# Reading a nanobody interface on ZapA, substitution by substitution

The nanobody covered a helical face of the bacterial cell division protein ZapA, rich in glutamate, lysine and arginine, together with the strands beside it. All structures and outcomes here were computed, and none was measured in an assay.

ZapA sequence: MSNITIEINNREFLIACPDGEEERVLKLAERFSERVSKISERLNDLDHQRLFLIAGIEAEEDNQNILESQGIEQSTRRLKKILERLEKVE

Starting nanobody: QVQLVESGGGLVQAGGSLRLSCAASGIPADKYARAWYRQDPGKQRALVARISTGSITYYDDSVKGRFTISRDNAKNTVHLQMNSLKPEDTAVYYCNAWNPSTDEEYWGQGTQVTVSS

Computed backbone of the complex, before any changes:
Amino acid sequence: MSNITIEINNREFLIACPDGEEERVLKLAERFSERVSKISERLNDLDHQRLFLIAGIEAEEDNQNILESQGIEQSTRRLKKILERLEKVE
Amino acid sequence: QVQLVESGGGLVQAGGSLRLSCAASGIPADKYARAWYRQDPGKQRALVARISTGSITYYDDSVKGRFTISRDNAKNTVHLQMNSLKPEDTAVYYCNAWNPSTDEEYWGQGTQVTVSS
């Protein structure tokens, strides 16, 4: 474990990071900081706690949309195979 | 068109210093994190130092206290001051620019740093 400094919404945070993961975590923190900045511009006068909560919920929503899209692709491939079998049986 | 141009590499004796520079064109300086990576022959590029869009710095443990990254947004330039150089610092050094909003990433062509014992 090592400690790295990140900045989100003009505030610095010291967080623990597994050895060898520092670059990955730094990039994740910067992506999240950009998300927070966009929300702050849109929803003026939020305190930091609410701002970070909204950013976290928005990130989880994006993750769920990605998972749903992957599931739809897999189901579509399975349906195509079933239709191919039905056409051949007749 | 985006270009990153490195300069300042070369041959130096152990214990010496070099200053690398990387001038960028075609990107807004304040939207990009900047970094220096280095690559030994046959190995993957490894992060050496990074400076965020908000000027927060990170250094690999092998270079802490010896290397300093800095940026000049007005000239769209990032620097790596390399002091107390060791033979193990010998590598090709690449500058990098990365936009955390768009995920756009650009690399320079690399500059050789050779530290003789």
């Amino acid at each position: 474990m090592s400690n790295i400094t990140i900045e989100i919404n003009n505030r610095e945070f010291l967080i623990a990071c597994p050895d060898g993961e520092e670059e990955r975590v730094l990039k994740l923190a910067e992506r999240f900081s950009e998300r927070v900045s966009k929300i702050s511009e849109r929803l003026n006068d939020l305190d930091h706690q609410r701002l970070f909560l909204i950013a976290g919920i928005e990130a989880e929503e994006d993750n769920q949309n990605i998972l749903e899209s992957q599931g739809i692709e897999q189901s579509t491939r399975r349906l195509k195979k079933i239709l191919e079998r039905l056409e051949k049986v007749e | 068109q985006v270009q990153l141009v490195e300069s300042g590499g070369g041959l130096v004796q152990a214990g010496g210093s070099l200053r690398l520079s990387c001038a960028a064109s075609g990107i807004p300086a304040d939207k990009y994190a900047r970094a220096w990576y280095r690559q030994d022959p046959g190995k993957q590029r490894a992060l050496v130092a990074r400076i965020s869009t908000g000027s927060i710095t990170y250094y690999d443990d092998s270079v802490k206290g010896r290397f300093t990254i800095s940026r000049d947004n007005a000239k769209n330039t990032v620097h790596l001051q390399m002091n107390s150089l060791k033979p193990e610092d010998t590598a090709v050094y690449y500058c990098n620019a990365w936009n955390p909003s768009t995920d756009e990433e650009y690399w320079g062509q690399g500059t050789q740093v050779t530290v003789s014992s």

Numbering is sequential along each chain and follows no antibody scheme. Every substitution was in the nanobody, and each variant was built on the running best and compared with it.

## 1. R50->W

R50->W in CDR2 was predicted to destabilize the complex greatly. The arginine had lain against ZapA L26 and formed a salt bridge with E30, despite the like charge of nearby K27. Tryptophan is bulky and cannot supply that bridge, and the variant found no reliable binding position.

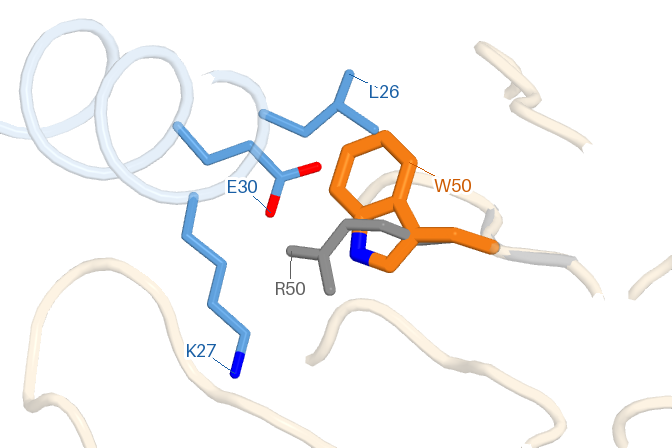
R50->W laid onto the earlier pose near ZapA L26, K27 and E30, with the old side chain gray, the new one orange and target residues blue. Throughout, dashed lines are the polar contacts of just the one model drawn; the discussion ignores those that don't recur across predictions.

## 2. R50->V and P100->D

With R50->V and P100->D together, predicted binding was sharply reduced, and placement was uncertain. Valine gave up the salt bridge, while aspartate put negative charge where a CDR3 proline had rested on ZapA E30 and E34. Either could have been responsible.

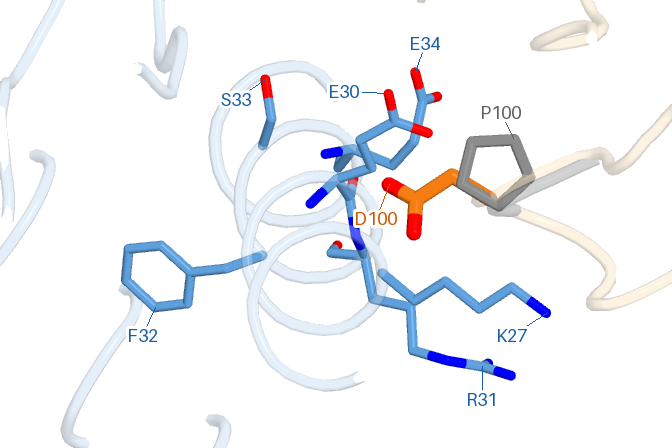
P100->D laid onto the earlier pose, with ZapA E30, R31 and E34 among the residues drawn.

## 3. R50->G

R50->G sent computed binding far down, leaving no dependable pose. Glycine cannot crowd anything, so losing arginine's charge and reach toward ZapA E30 seemed a better common explanation at this position than excess bulk.

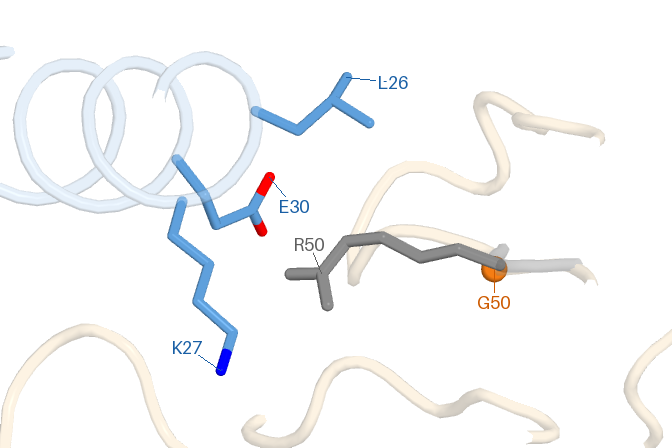
R50->G beside ZapA L26, K27 and E30.

## 4. W98->H

W98->H in CDR3 improved predicted binding and became the running best. Tryptophan had spanned ZapA K27, E30 and R31, whereas histidine touched only K27.

The surroundings also shifted. Nanobody T53 gained a hydrogen bond to ZapA E34, and the S101 backbone gained one to R31. Nanobody P100 and S101 lost their contacts with E34, and D103 lost its salt bridge to R31. A smaller, more polar ring may have let the loop settle better on this charged helix.

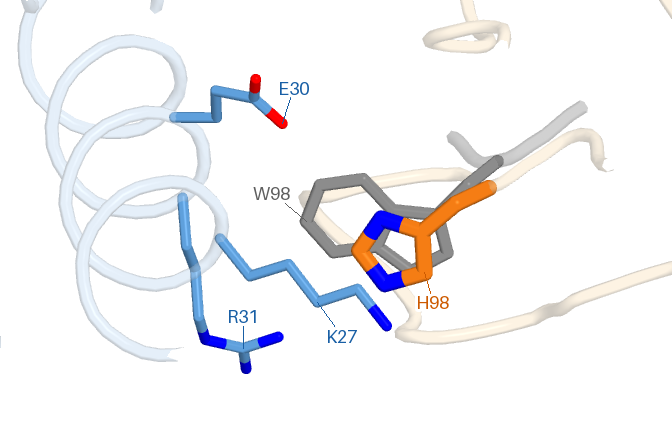
W98->H beside ZapA K27, E30 and R31.

## 5. A33->H

A33->H in CDR1 was expected to hurt badly. Alanine had only grazed ZapA E30, and the histidine variant could not be placed with confidence. There may have been no room for a ring.

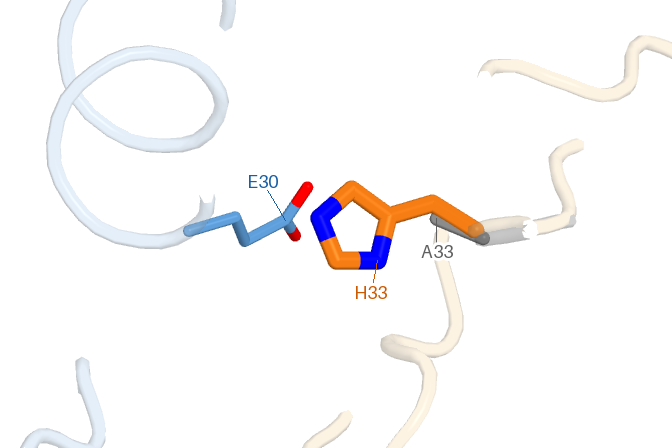
A33->H laid onto the earlier pose next to ZapA E30.

## 6. R50->H and Y58->E

Combining R50->H with Y58->E greatly reduced predicted binding and gave no trustworthy pose. Histidine, shorter and mostly neutral, was a doubtful partner for ZapA E30. In CDR2, tyrosine had covered ZapA I4, E22 and L26, a partly hydrophobic patch where glutamate would also face a like charge. The two effects could not be separated.

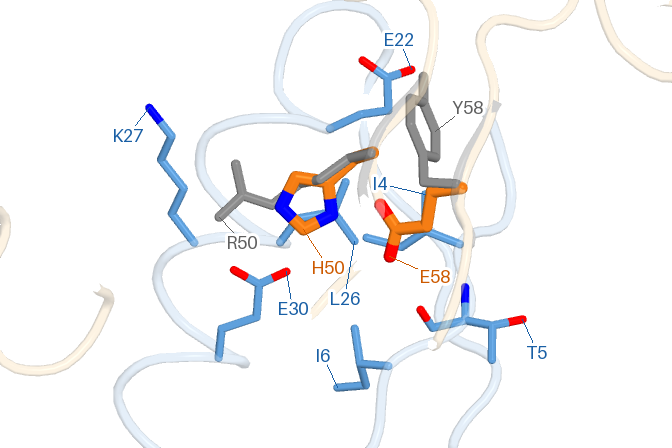
R50->H and Y58->E laid onto the earlier pose near ZapA I4, E22, L26, K27 and E30.

## 7. Y58->G and D103->W

The pair Y58->G and D103->W was predicted to destabilize the complex severely, with placement again unresolved. Glycine removed the ring covering ZapA I4, E22 and L26. Tryptophan added bulk in CDR3, where aspartate by now only brushed ZapA R31. The lost ring was a plausible cause, but was not isolated.

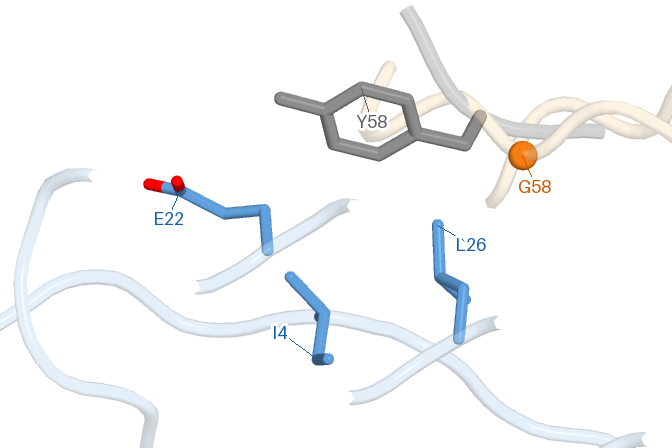
Y58->G beside ZapA I4, E22 and L26.

## 8. S52->V

Computed binding went down with S52->V in CDR2. Both side chains sat against ZapA E30, but neighboring nanobody T53 lost its hydrogen bond to ZapA E34. A branched, nonpolar group probably suited this acidic spot less well than a small hydroxyl.

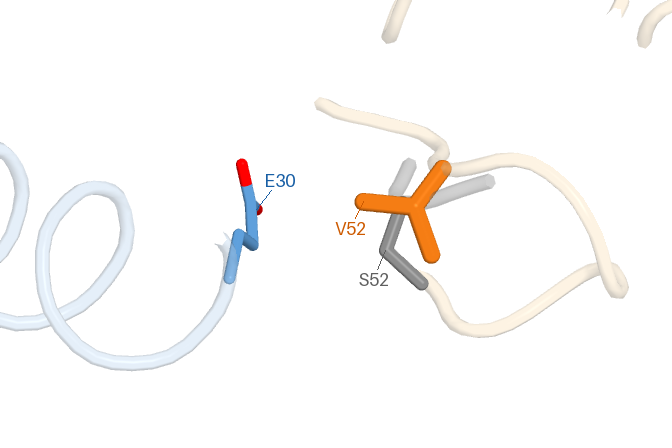
S52->V next to ZapA E30.

## 9. S101->W

S101->W in CDR3 was predicted to stabilize the complex and was carried forward. Tryptophan kept serine's backbone hydrogen bond to ZapA R31 and added packing against R31, E34, R35 and K38. Such charged residues have hydrocarbon stems on which a broad ring can rest, which likely explained the gain. The bond from nanobody T53 to E34 disappeared here too, so it was evidently dispensable.

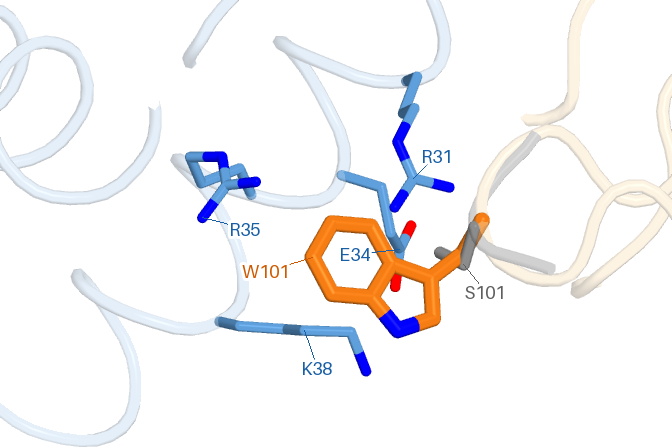
S101->W beside ZapA R31, E34, R35 and K38.

## 10. G54->K and Y58->W

Together, G54->K and Y58->W in CDR2 were expected to help, and both entered the running best. Glycine had scarcely reached ZapA E7, whereas lysine lay against it, bringing an opposite charge though no modelled salt bridge. Tryptophan met the same ZapA I4, E22 and L26 as tyrosine, perhaps covering them more fully. Neither substitution could be credited alone.

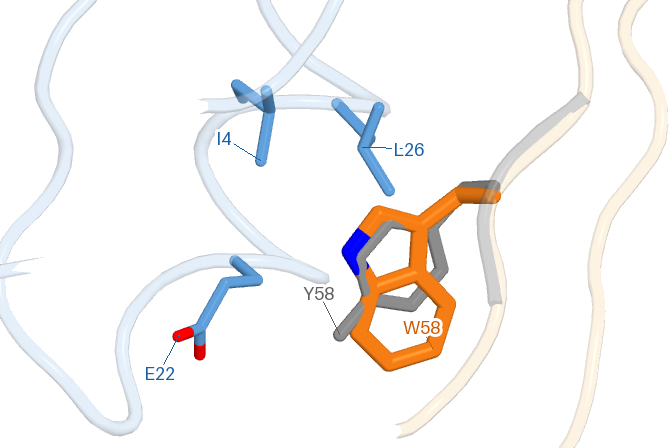
Y58->W beside ZapA I4, E22 and L26.

## 11. P100->G

Predicted binding was reduced by P100->G. Proline had rested on ZapA E30, while glycine made only glancing contact with E30 and R31. Nanobody R50 lost its salt bridge to E30 and shifted from ZapA K27 to L26, and nanobody T53 hydrogen-bonded to E30 instead. Proline's rigidity may have helped maintain the earlier arrangement.

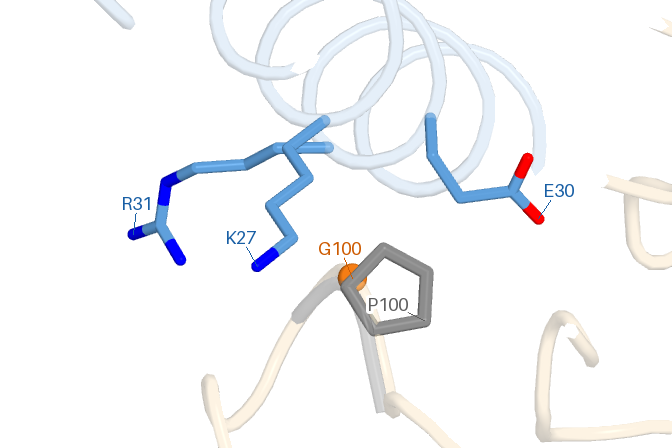
P100->G beside ZapA K27, E30 and R31.

## 12. E105->Q

E105->Q in CDR3 left predicted binding essentially unchanged, and the running best kept glutamate. The salt bridge to ZapA K27 dwindled to a faint contact. That pairing apparently contributed little, as is common when water competes for exposed charges.

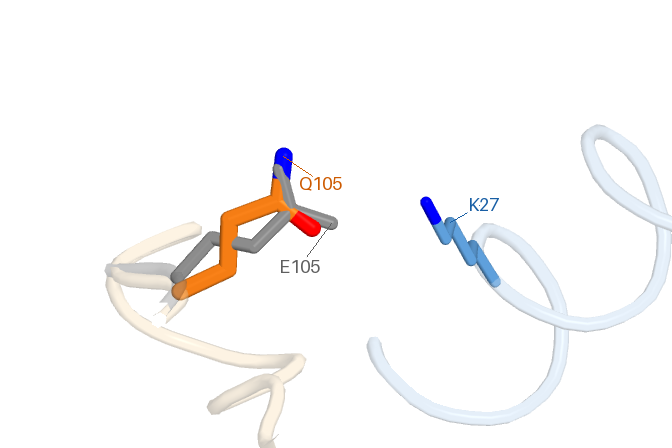
E105->Q next to ZapA K27.

## 13. P100->E

With P100->E, computed binding fell steeply and no convincing pose emerged. Beyond losing proline's ring, the substitution introduced negative charge at a position facing ZapA E30. Repulsion could explain why it fared worse than glycine.

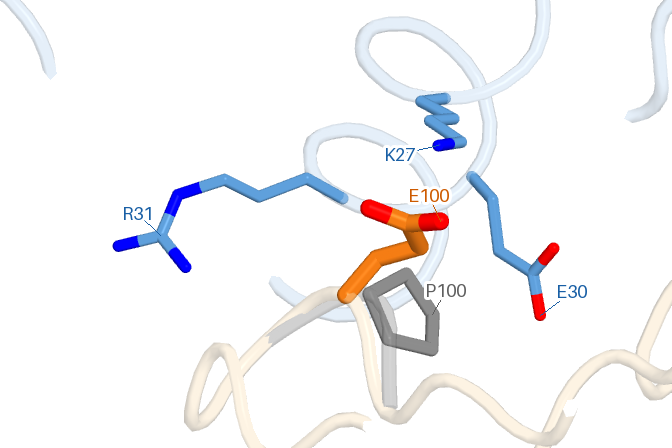
P100->E beside ZapA K27, E30 and R31.

## 14. W58->R

W58->R was expected to hurt greatly. Arginine still touched ZapA I4 and L26 but lost E22, despite their opposite charges. Nanobody L47 and S52 came away from ZapA E23 and E30, respectively, and nanobody K54 left E7 to hydrogen-bond with S37. These shifts suggested that a flat aromatic ring helped seat the whole binder.

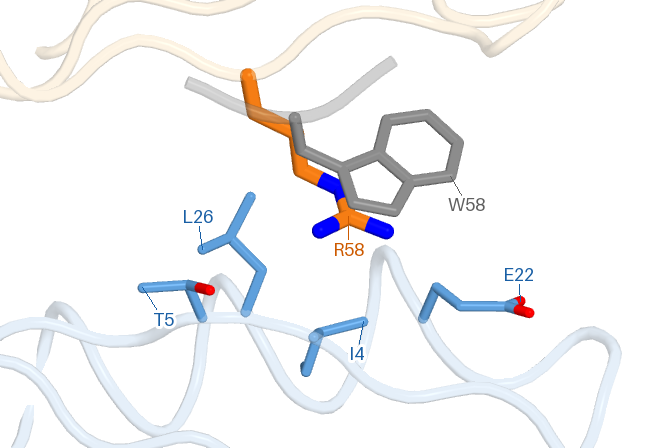
W58->R beside ZapA I4, T5, E22 and L26.

## 15. R50->G

Tried on the current running best, R50->G again reduced predicted binding drastically. Without arginine's packing on ZapA K27 and its bridge to E30, the variant had no reliable placement. Gains elsewhere had not made this residue expendable.

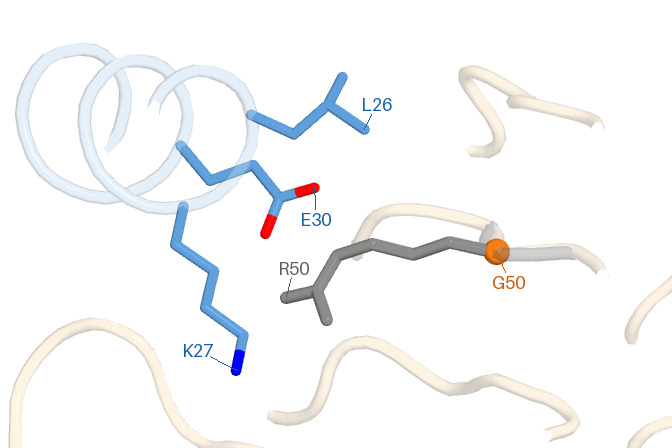
R50->G laid onto the earlier pose near ZapA L26, K27 and E30.

## 16. P100->Q

P100->Q lowered computed binding, though less than glutamate had. Glutamine kept contact with ZapA E30 and also reached R31, so the contacts alone did not explain the decline. The comparison suggested that losing proline's backbone constraint carried a cost, and that negative charge added to it.

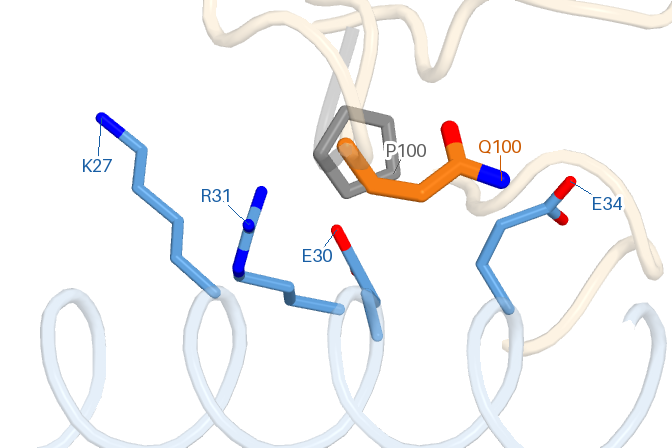
P100->Q beside ZapA K27, E30, R31 and E34.

## The resulting design

The overall best was variant 10, carrying G54->K, Y58->W, W98->H and S101->W. Its predicted binding was far better than the starting nanobody's, and its interface was modelled with confidence.

Final nanobody: QVQLVESGGGLVQAGGSLRLSCAASGIPADKYARAWYRQDPGKQRALVARISTKSITWYDDSVKGRFTISRDNAKNTVHLQMNSLKPEDTAVYYCNAHNPWTDEEYWGQGTQVTVSS

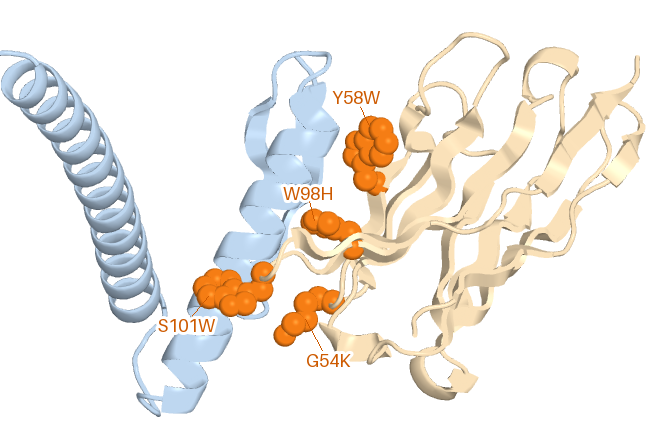
The whole final complex, with ZapA pale blue, the nanobody pale orange and side chains that differ from the start as orange spheres.

## What ZapA wants from a binder

The predictions favored a nanobody with arginine at 50 to pair with ZapA E30, an aromatic ring at 58 over ZapA I4, E22 and L26, and tryptophan at 101 along ZapA R31, E34, R35 and K38. Around these, they preferred histidine to tryptophan at 98, rigid proline at 100, and small residues at 33 and 52.

Lysine at 54 was supported only in combination with tryptophan at 58, and the charge at 105 appeared optional. Nanobody Y37 and L47 contacted ZapA E23, and I56 lay on ZapA T5, E7 and E12, but these positions were never varied.

The predictions argued most strongly against replacing R50, trading the ring at 58 for a charged chain, putting a bulky residue at 33, or placing an acid at 100 opposite ZapA E30.